Reading a binding surface: a minibinder for DNA-damage-inducible protein D

A phenylalanine juts from a helix of the target, bacterial DNA-damage-inducible protein D, and side chains from three helices of an 84-residue minibinder gather around it. All structures and binding changes described here are computational predictions, not experimental observations.

Target sequence: MIRQNIQLADAAKEAGIVDAGDYATFQDYGYQGLYGGLKLKDVHRQKGLGKGQKLVDYIGSTELAANLFRTTQTEDKLRRDEVKWKKKAYQMHYEVGTTVRRTIEELGGVMPENLPAVESIKKIEEKEKLLDKK

Starting binder: SRSRFVRRVRELKKSGDRAIARAAVRYVIKMAIKAKKKEGKSESEEFKKNLIQWGIELLKDLIKEVKDPEEKKEFEKLLAELQQ

Backbone model:
């Protein structure tokens, strides 16, 4: 579970997304926008990840940043527009995802679904801690 | 006033997720430079303006933190480019 999604979940709760099923649907709309129609399970499968492996732990920095753009832009729009119904929140998450995706394409980046799975974030953090001690 | 994105990156630095924060900063600066070169071309213009502003704020943080004079000079050049 991505810790940065706690803030998004709080904003989504204000929009009427209160149970796990509604939240899973809400997230799938965002993934479909960002990943060209793929839901979370589809992205997970396309990255070649096994049971128990979380997507966020196996994607590279550009894909992590794209998902951070998606989640923070959606949170901002949900709170700013004071969204009160879940279907509007679903559509808004999708639209934010497509806007981020379109911008990546316009600026010559690789589409998120075409980026390979990469080294675990935990291994990257361990390397950074060693460099800081020096 | 301040971007939730930049606030979230700063929170990641504080929580010890420094690799994630560094990755986000580097990518945003790269995308901000590209967005600056392509201003005025599409319906994604609001997001491209946000990228530029986020890049400016993150570059200012880097300039305050960097110790290498050549790296600082490079960051200052990039900051000037985004602020044109």
């Amino acid at each position: 579970m991505i810790r940065q999604n706690i803030q998004l979940a709080d904003a989504a709760k204000e929009a009427g997304i209160v149970d796990a099923g509604d939240y899973a649907t809400f997230q799938d709309y965002g993934y479909q926008g960002l990943y060209g129609g793929l839901k979370l399970k589809d992205v997970h499968r396309q990255k070649g990840l096994g049971k128990g492996q979380k997507l966020v732990d196996y994607i590279g920095s550009t894909e992590l940043a794209a998902n951070l753009f998606r989640t923070t832009q959606t949170e901002d729009k949900l709170r700013r527009d004071e969204v009160k119904w879940k279907k509007k929140a679903y559509q808004m998450h999708y639209e934010v995802g497509t806007t981020v995706r379109r911008t990546i394409e316009e600026l010559g980046g690789v589409m998120p679904e075409n980026l390979p799975a990469v080294e675990s974030i935990k291994k990257i953090e361990e390397k950074e801690k060693l460099l800081d001690k020096k | 006033s301040r971007s939730r994105f930049v606030r979230r990156v700063r929170e990641l630095k504080k929580s010890g997720d420094r690799a994630i924060a560094r990755a986000a900063v580097r990518y945003v600066i790269k995308m901000a430079i590209k967005a600056k070169k392509k201003e005025g071309k599409s319906e994604s213009e609001e997001f491209k303006k946000n990228l530029i502003q986020w890049g400016i704020e993150l570059l200012k943080d880097l300039i305050k933190e960097v110790k290498d004079p050549e790296e600082k000079k490079e960051f200052e050049k990039l900051l000037a480019e985004l602020q044109q």

That phenylalanine is the target's Phe69, and the binder meets it with Phe5, Val28, Phe47, Leu51 and Trp54. Around this hydrophobic cluster lie charged target residues, including Glu75, Asp76, Arg102 and Glu106. Each variant below makes a substitution in the binder and is compared with the baseline, meaning the best design so far.

Q: What does F47W, an enlargement of an aromatic side chain in the binder's third helix, do?

A: Predicted binding is reduced. Phe47 rests against the target's Phe69, Gln73, Val100 and Thr103, spanning two helices. With tryptophan the binder cannot be placed reliably, so there are no new contacts to read. The double ring may be too big for this space.

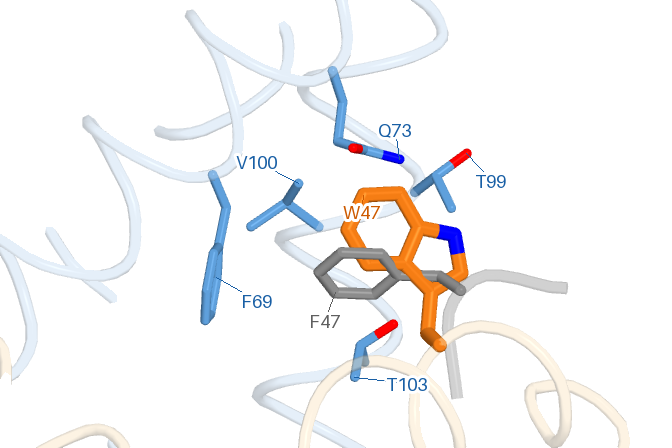
F47W near target Phe69, Gln73, Thr99, Val100 and Thr103, with the old side chain gray, the new one orange and the target's residues blue. Here and below, any dashes link polar atoms that lie close in one sampled model; the text goes by what most predictions agree on, which may be fewer bonds.

Q: How does K34H, in the second helix, fare?

A: Predicted binding is essentially unchanged, and the baseline stays. Histidine lies against the target's Leu107 as lysine does, suggesting that either a ring or lysine's carbon chain can cover it. Elsewhere, binder Ala19 and Ala23 lose their packing with target Glu125 and Ser61, at no apparent cost.

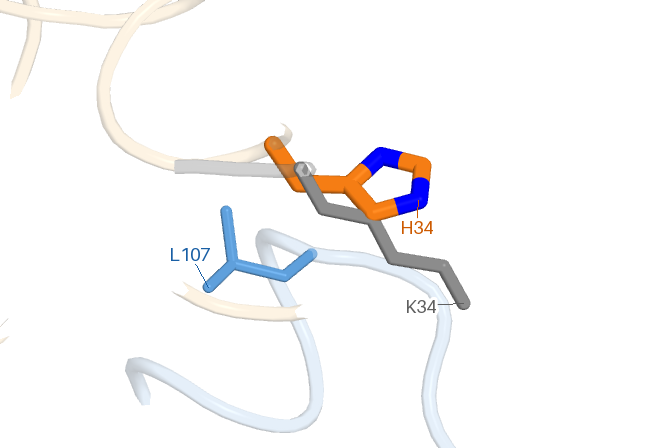
K34H beside the target's Leu107.

Q: What happens one position along, with A35W?

A: Predicted affinity falls sharply. Ala35 only grazes the target's Leu107, and the tryptophan variant yields no trustworthy bound arrangement. A light contact need not mean that there is room for a large ring.

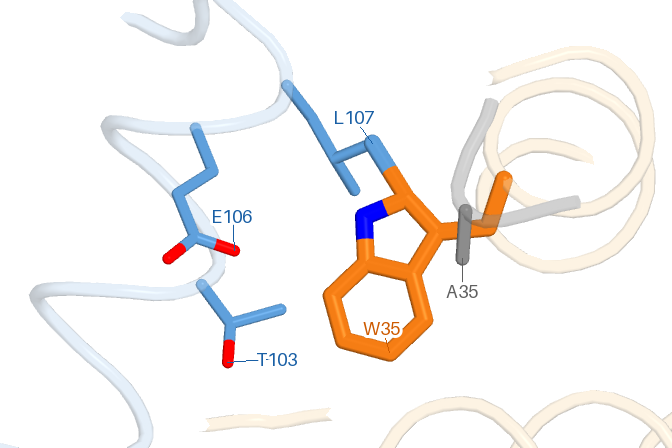
A35W with target Thr103, Glu106 and Leu107.

Q: And A35L, a more moderate increase in size at the same place?

A: This is also a poorer predicted binder, though by less. Alanine's faint contact with target Leu107 again gives way to an uncertain complex. Together, the two variants suggest a tight spot where the penalty grows with bulk.

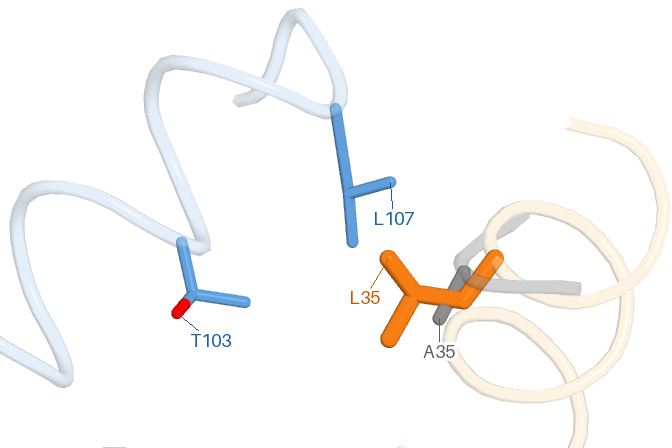
A35L with target Thr103 and Leu107.

Q: What is the effect of A23V, earlier in the second helix?

A: Predicted affinity falls. Ala23 sits against the target's Ser61, while the valine variant has no dependable placement. Valine branches close to the backbone and favors helices less than alanine, so crowding or a less stable helix could be responsible.

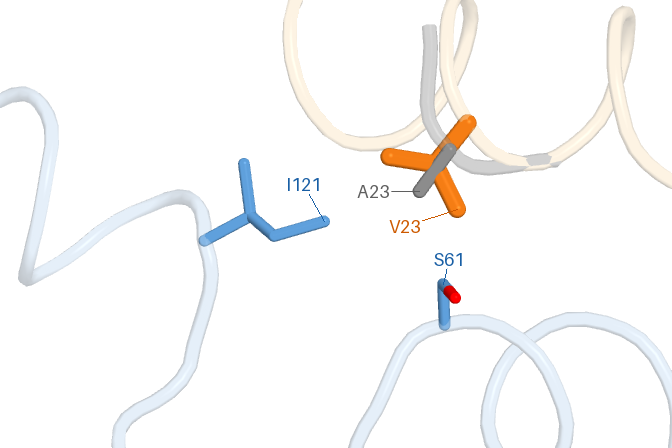
A23V near target Ser61 and Ile121.

Q: Y27V exchanges a ring in the second helix for a small branched side chain. What follows?

A: Predicted binding stays about level, so Tyr27 remains. Valine keeps tyrosine's contacts with target Thr62 and Ala65 and adds Ser61, while binder Glu45 comes near the like-charged target Glu106. These small target side chains apparently do not need an aromatic partner.

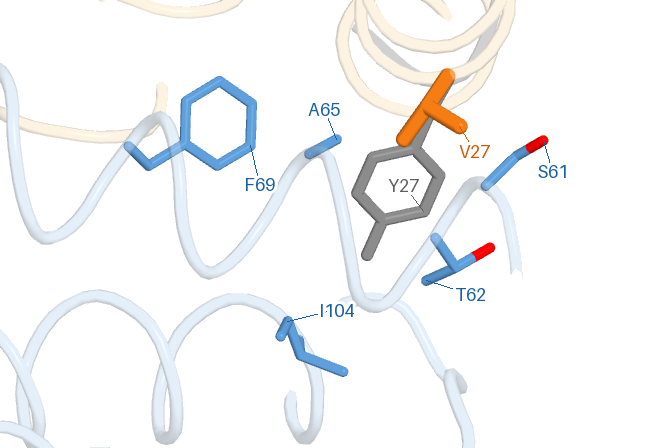
Y27V among target Ser61, Thr62, Ala65, Phe69 and Ile104.

Q: What does S44N do in the loop between the second and third helices?

A: Predicted binding is greatly improved, and this variant becomes the baseline. Ser44 hydrogen-bonds to target Glu106, whereas Asn44 only brushes Thr99, Arg102, Thr103 and Glu106. Binder Glu43 loses its salt bridge to target Arg102, and binder Ala19 and Ala23 lose packing with target Glu125 and Ser61. These contacts do not explain the gain. Asparagine readily adopts turn conformations and may suit the loop, but that is conjecture.

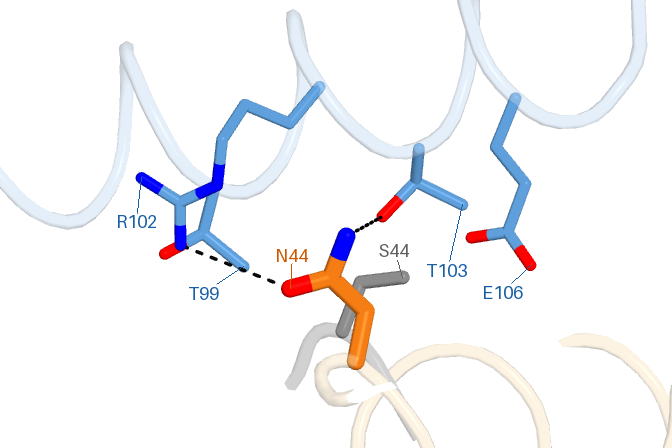
S44N beside target Thr99, Arg102, Thr103 and Glu106.

Q: With Asn44 in place, how does W54Q in the third helix fare?

A: It is a much poorer predicted binder. Trp54 lies against the target's Phe69 and Gln73, and with glutamine no convincing complex emerges. A flexible polar side chain probably cannot replace the broad ring that helps bury Phe69.

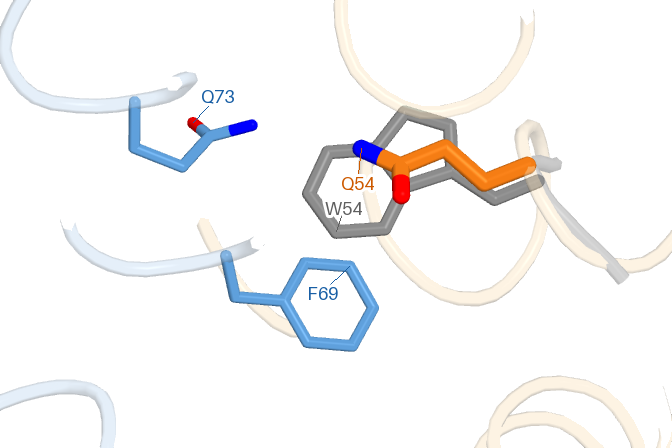
W54Q with target Phe69 and Gln73.

Q: What about N50I, which makes a polar position in the third helix hydrophobic?

A: Predicted affinity falls steeply. Both side chains make only glancing contact with target Gln73, and binder Asn44 even gains a hydrogen bond to target Glu106. The contacts leave this loss unexplained, although isoleucine may add greasy surface that stays exposed.

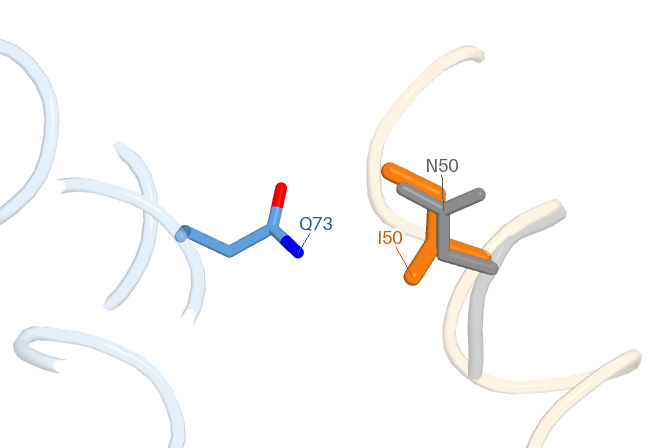
N50I near the target's Gln73.

Q: A24V adds two methyl groups in the second helix. What is the result?

A: Predicted affinity rises, and A24V joins S44N in the baseline. Ala24 scarcely reaches the target's Ser61 and Leu64, but valine packs against both, plausibly filling a small gap. The same exchange at neighboring position 23 is unfavorable, so the value of a side chain depends on where it points.

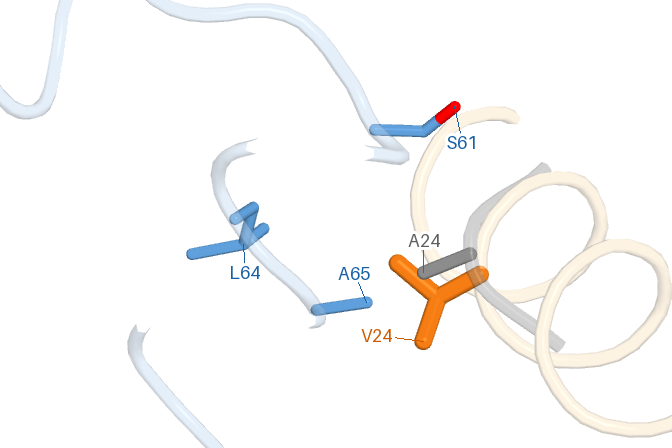
A24V with target Ser61, Leu64 and Ala65.

Q: How does the design respond to I20E, a negative charge near the start of the second helix?

A: Predicted binding is little changed, and the substitution is not kept. Ile20 contacts target Ile121, while glutamate leans on target Leu64 instead. Binder Asn44 gains hydrogen bonds to target Thr103 and Glu106. The position may be tolerant, or gains and losses may cancel.

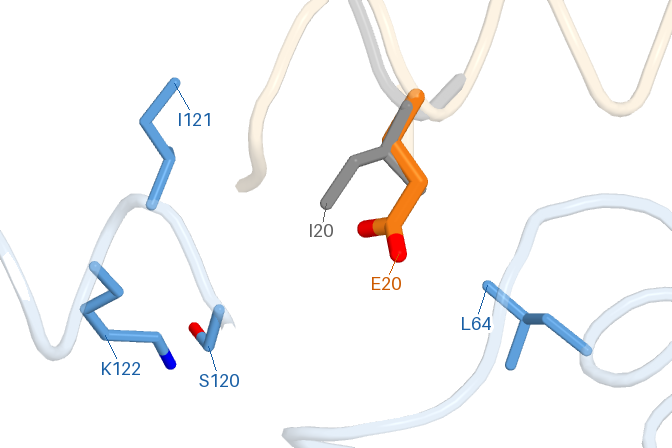
I20E among target Leu64, Ser120, Ile121 and Lys122.

Q: What does A23K, a long positive side chain in the same helix, bring?

A: Predicted binding is reduced. In this baseline Ala23 only skims target Ser61, and lysine does no more. Binder Arg8 gains contact with target Gln7, which offers no reason for the decline. Since both valine and lysine do worse here, alanine's small size or strong helix preference may matter.

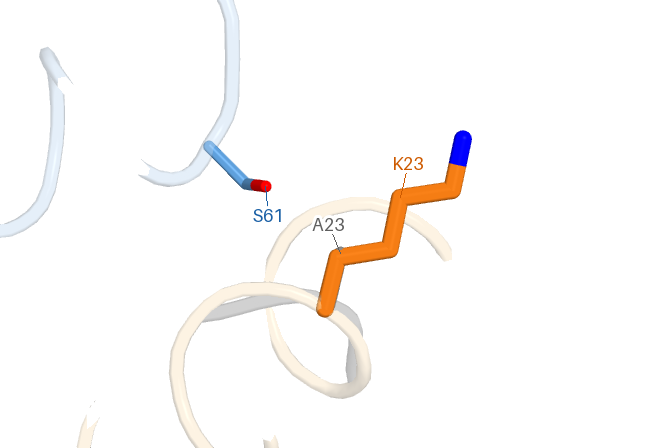
A23K beside the target's Ser61.

Q: How does W54Q fare now that the baseline carries A24V+S44N?

A: Predicted affinity falls again. This time the contacts can be read: glutamine just reaches target Phe69 and loses the packing that tryptophan has with both Phe69 and Gln73. That supports the idea that the large ring provides useful cover.

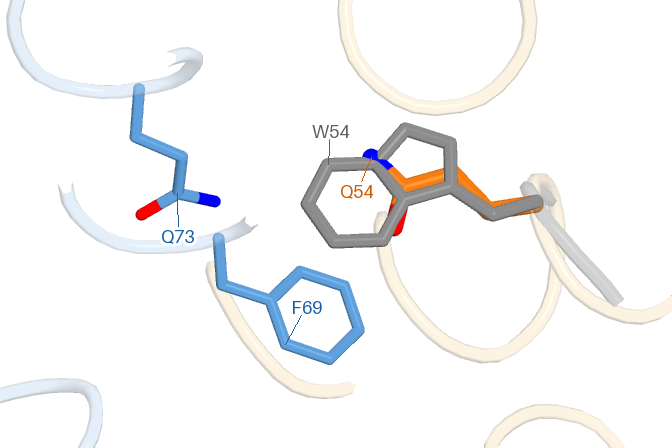
W54Q shown with target Phe69 and Gln73.

Q: F5Y adds a single hydroxyl group in the first helix. What does it do?

A: Predicted binding is greatly reduced. Tyrosine retains phenylalanine's packing against target Leu68 and Phe69 and adds a hydrogen bond to the backbone of target Ala65. Binder Asn44 also gains one to target Thr103. The contacts alone would not suggest a loss. Perhaps burying the hydroxyl costs more, in lost water interactions or crowding, than its bond repays.

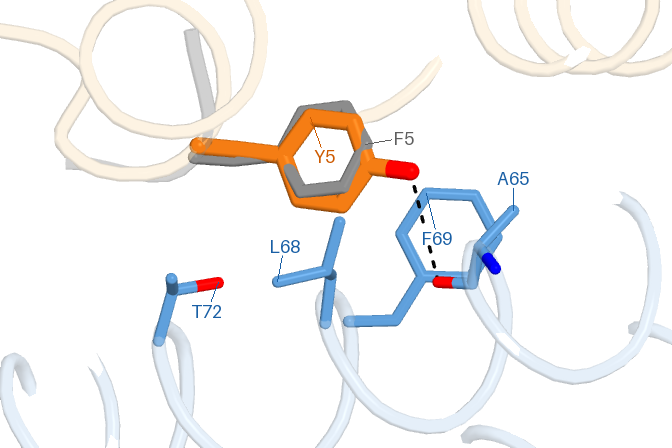
F5Y among target Ala65, Leu68, Phe69 and Thr72.

Q: What happens when K48V removes a positive charge from the third helix?

A: The variant is a better predicted binder and becomes the baseline. Lys48 packs against target Glu106 and forms a salt bridge with it, whereas valine lightly touches target Thr103. Binder Lys34 and Lys38 lose hydrogen bonds to the target backbone at Leu107 and Glu106, while binder Asn44 gains one to Glu106. Removing lysine may let the loop settle differently. However, the same Asn44 bond appears with N50I and I20E without benefit, so it is not a sufficient explanation.

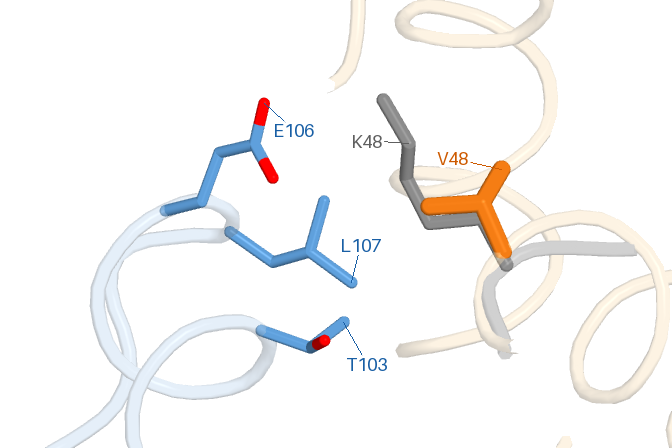
K48V near target Thr103, Glu106 and Leu107.

Q: With valine now next door, what does F47W do?

A: Predicted affinity falls a long way. Here Phe47 contacts target Phe69, Thr99, Val100 and Thr103. Tryptophan trades Thr103 for Gln73, and binder Met31 loses its contact with target Ile104. The larger ring seems to disturb the surrounding fit, consistent with its earlier result.

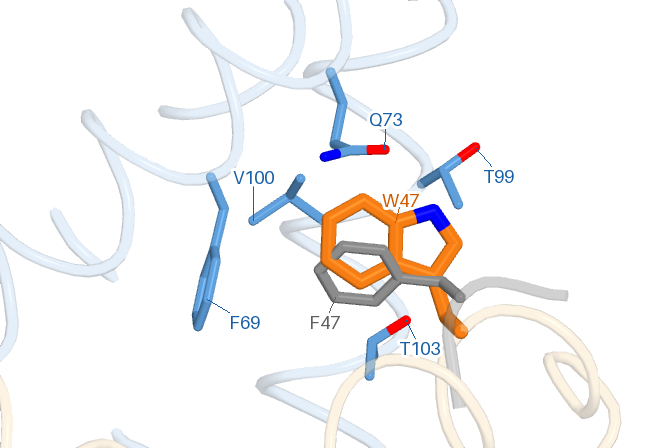
F47W among target Phe69, Gln73, Thr99, Val100 and Thr103.

Q: What comes of S15Y, at the end of the first helix?

A: Predicted binding is about the same, and Ser15 stays. Serine makes marginal contact with target Arg3, and tyrosine finds no consistent partner. The position probably lies too far toward the edge for a ring to contribute.

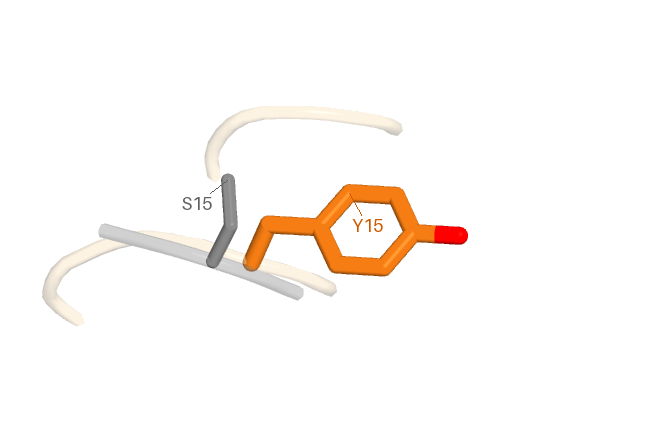
S15Y, with no target residue close enough to be drawn.

The best design overall carries A24V+S44N+K48V, and its predicted binding is greatly improved over the start, with a confidently modelled interface.

Final binder: SRSRFVRRVRELKKSGDRAIARAVVRYVIKMAIKAKKKEGKSENEEFVKNLIQWGIELLKDLIKEVKDPEEKKEFEKLLAELQQ

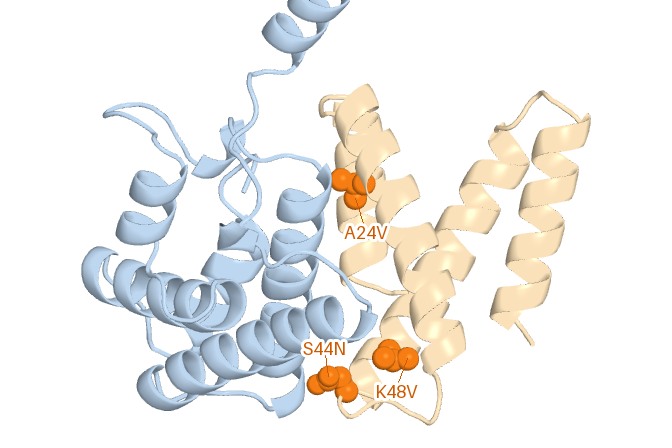
The whole final complex, with the target pale blue, the binder pale orange and the side chains that differ from the start as orange spheres.

The predictions favor a closely fitted hydrophobic cluster around the target's Phe69. On the binder, that means phenylalanine over tyrosine at position 5, phenylalanine over tryptophan at 47, and tryptophan over glutamine at 54. Binder Val28 and Leu51 complete the cluster, Met31 covers target Ile104 and Leu107, and binder Arg4 and Glu46 form salt bridges, the first with target Glu75 and Asp76 and the second with Arg80. No variant tests those supporting roles.

Around the cluster, the predictions favor valine at binder position 24, reaching target Ser61 and Leu64, and asparagine at 44 with valine at 48, near target Thr103 and Glu106. Binder positions 15, 20, 27 and 34 tolerate the substitutions tried. The changes to avoid are enlarging Ala23 or Ala35, replacing polar Asn50 with isoleucine, and altering the size or polarity of the central aromatic rings. On this surface, an extra hydrogen bond or salt bridge appears to be a less reliable guide to predicted affinity than a side chain that fits its space.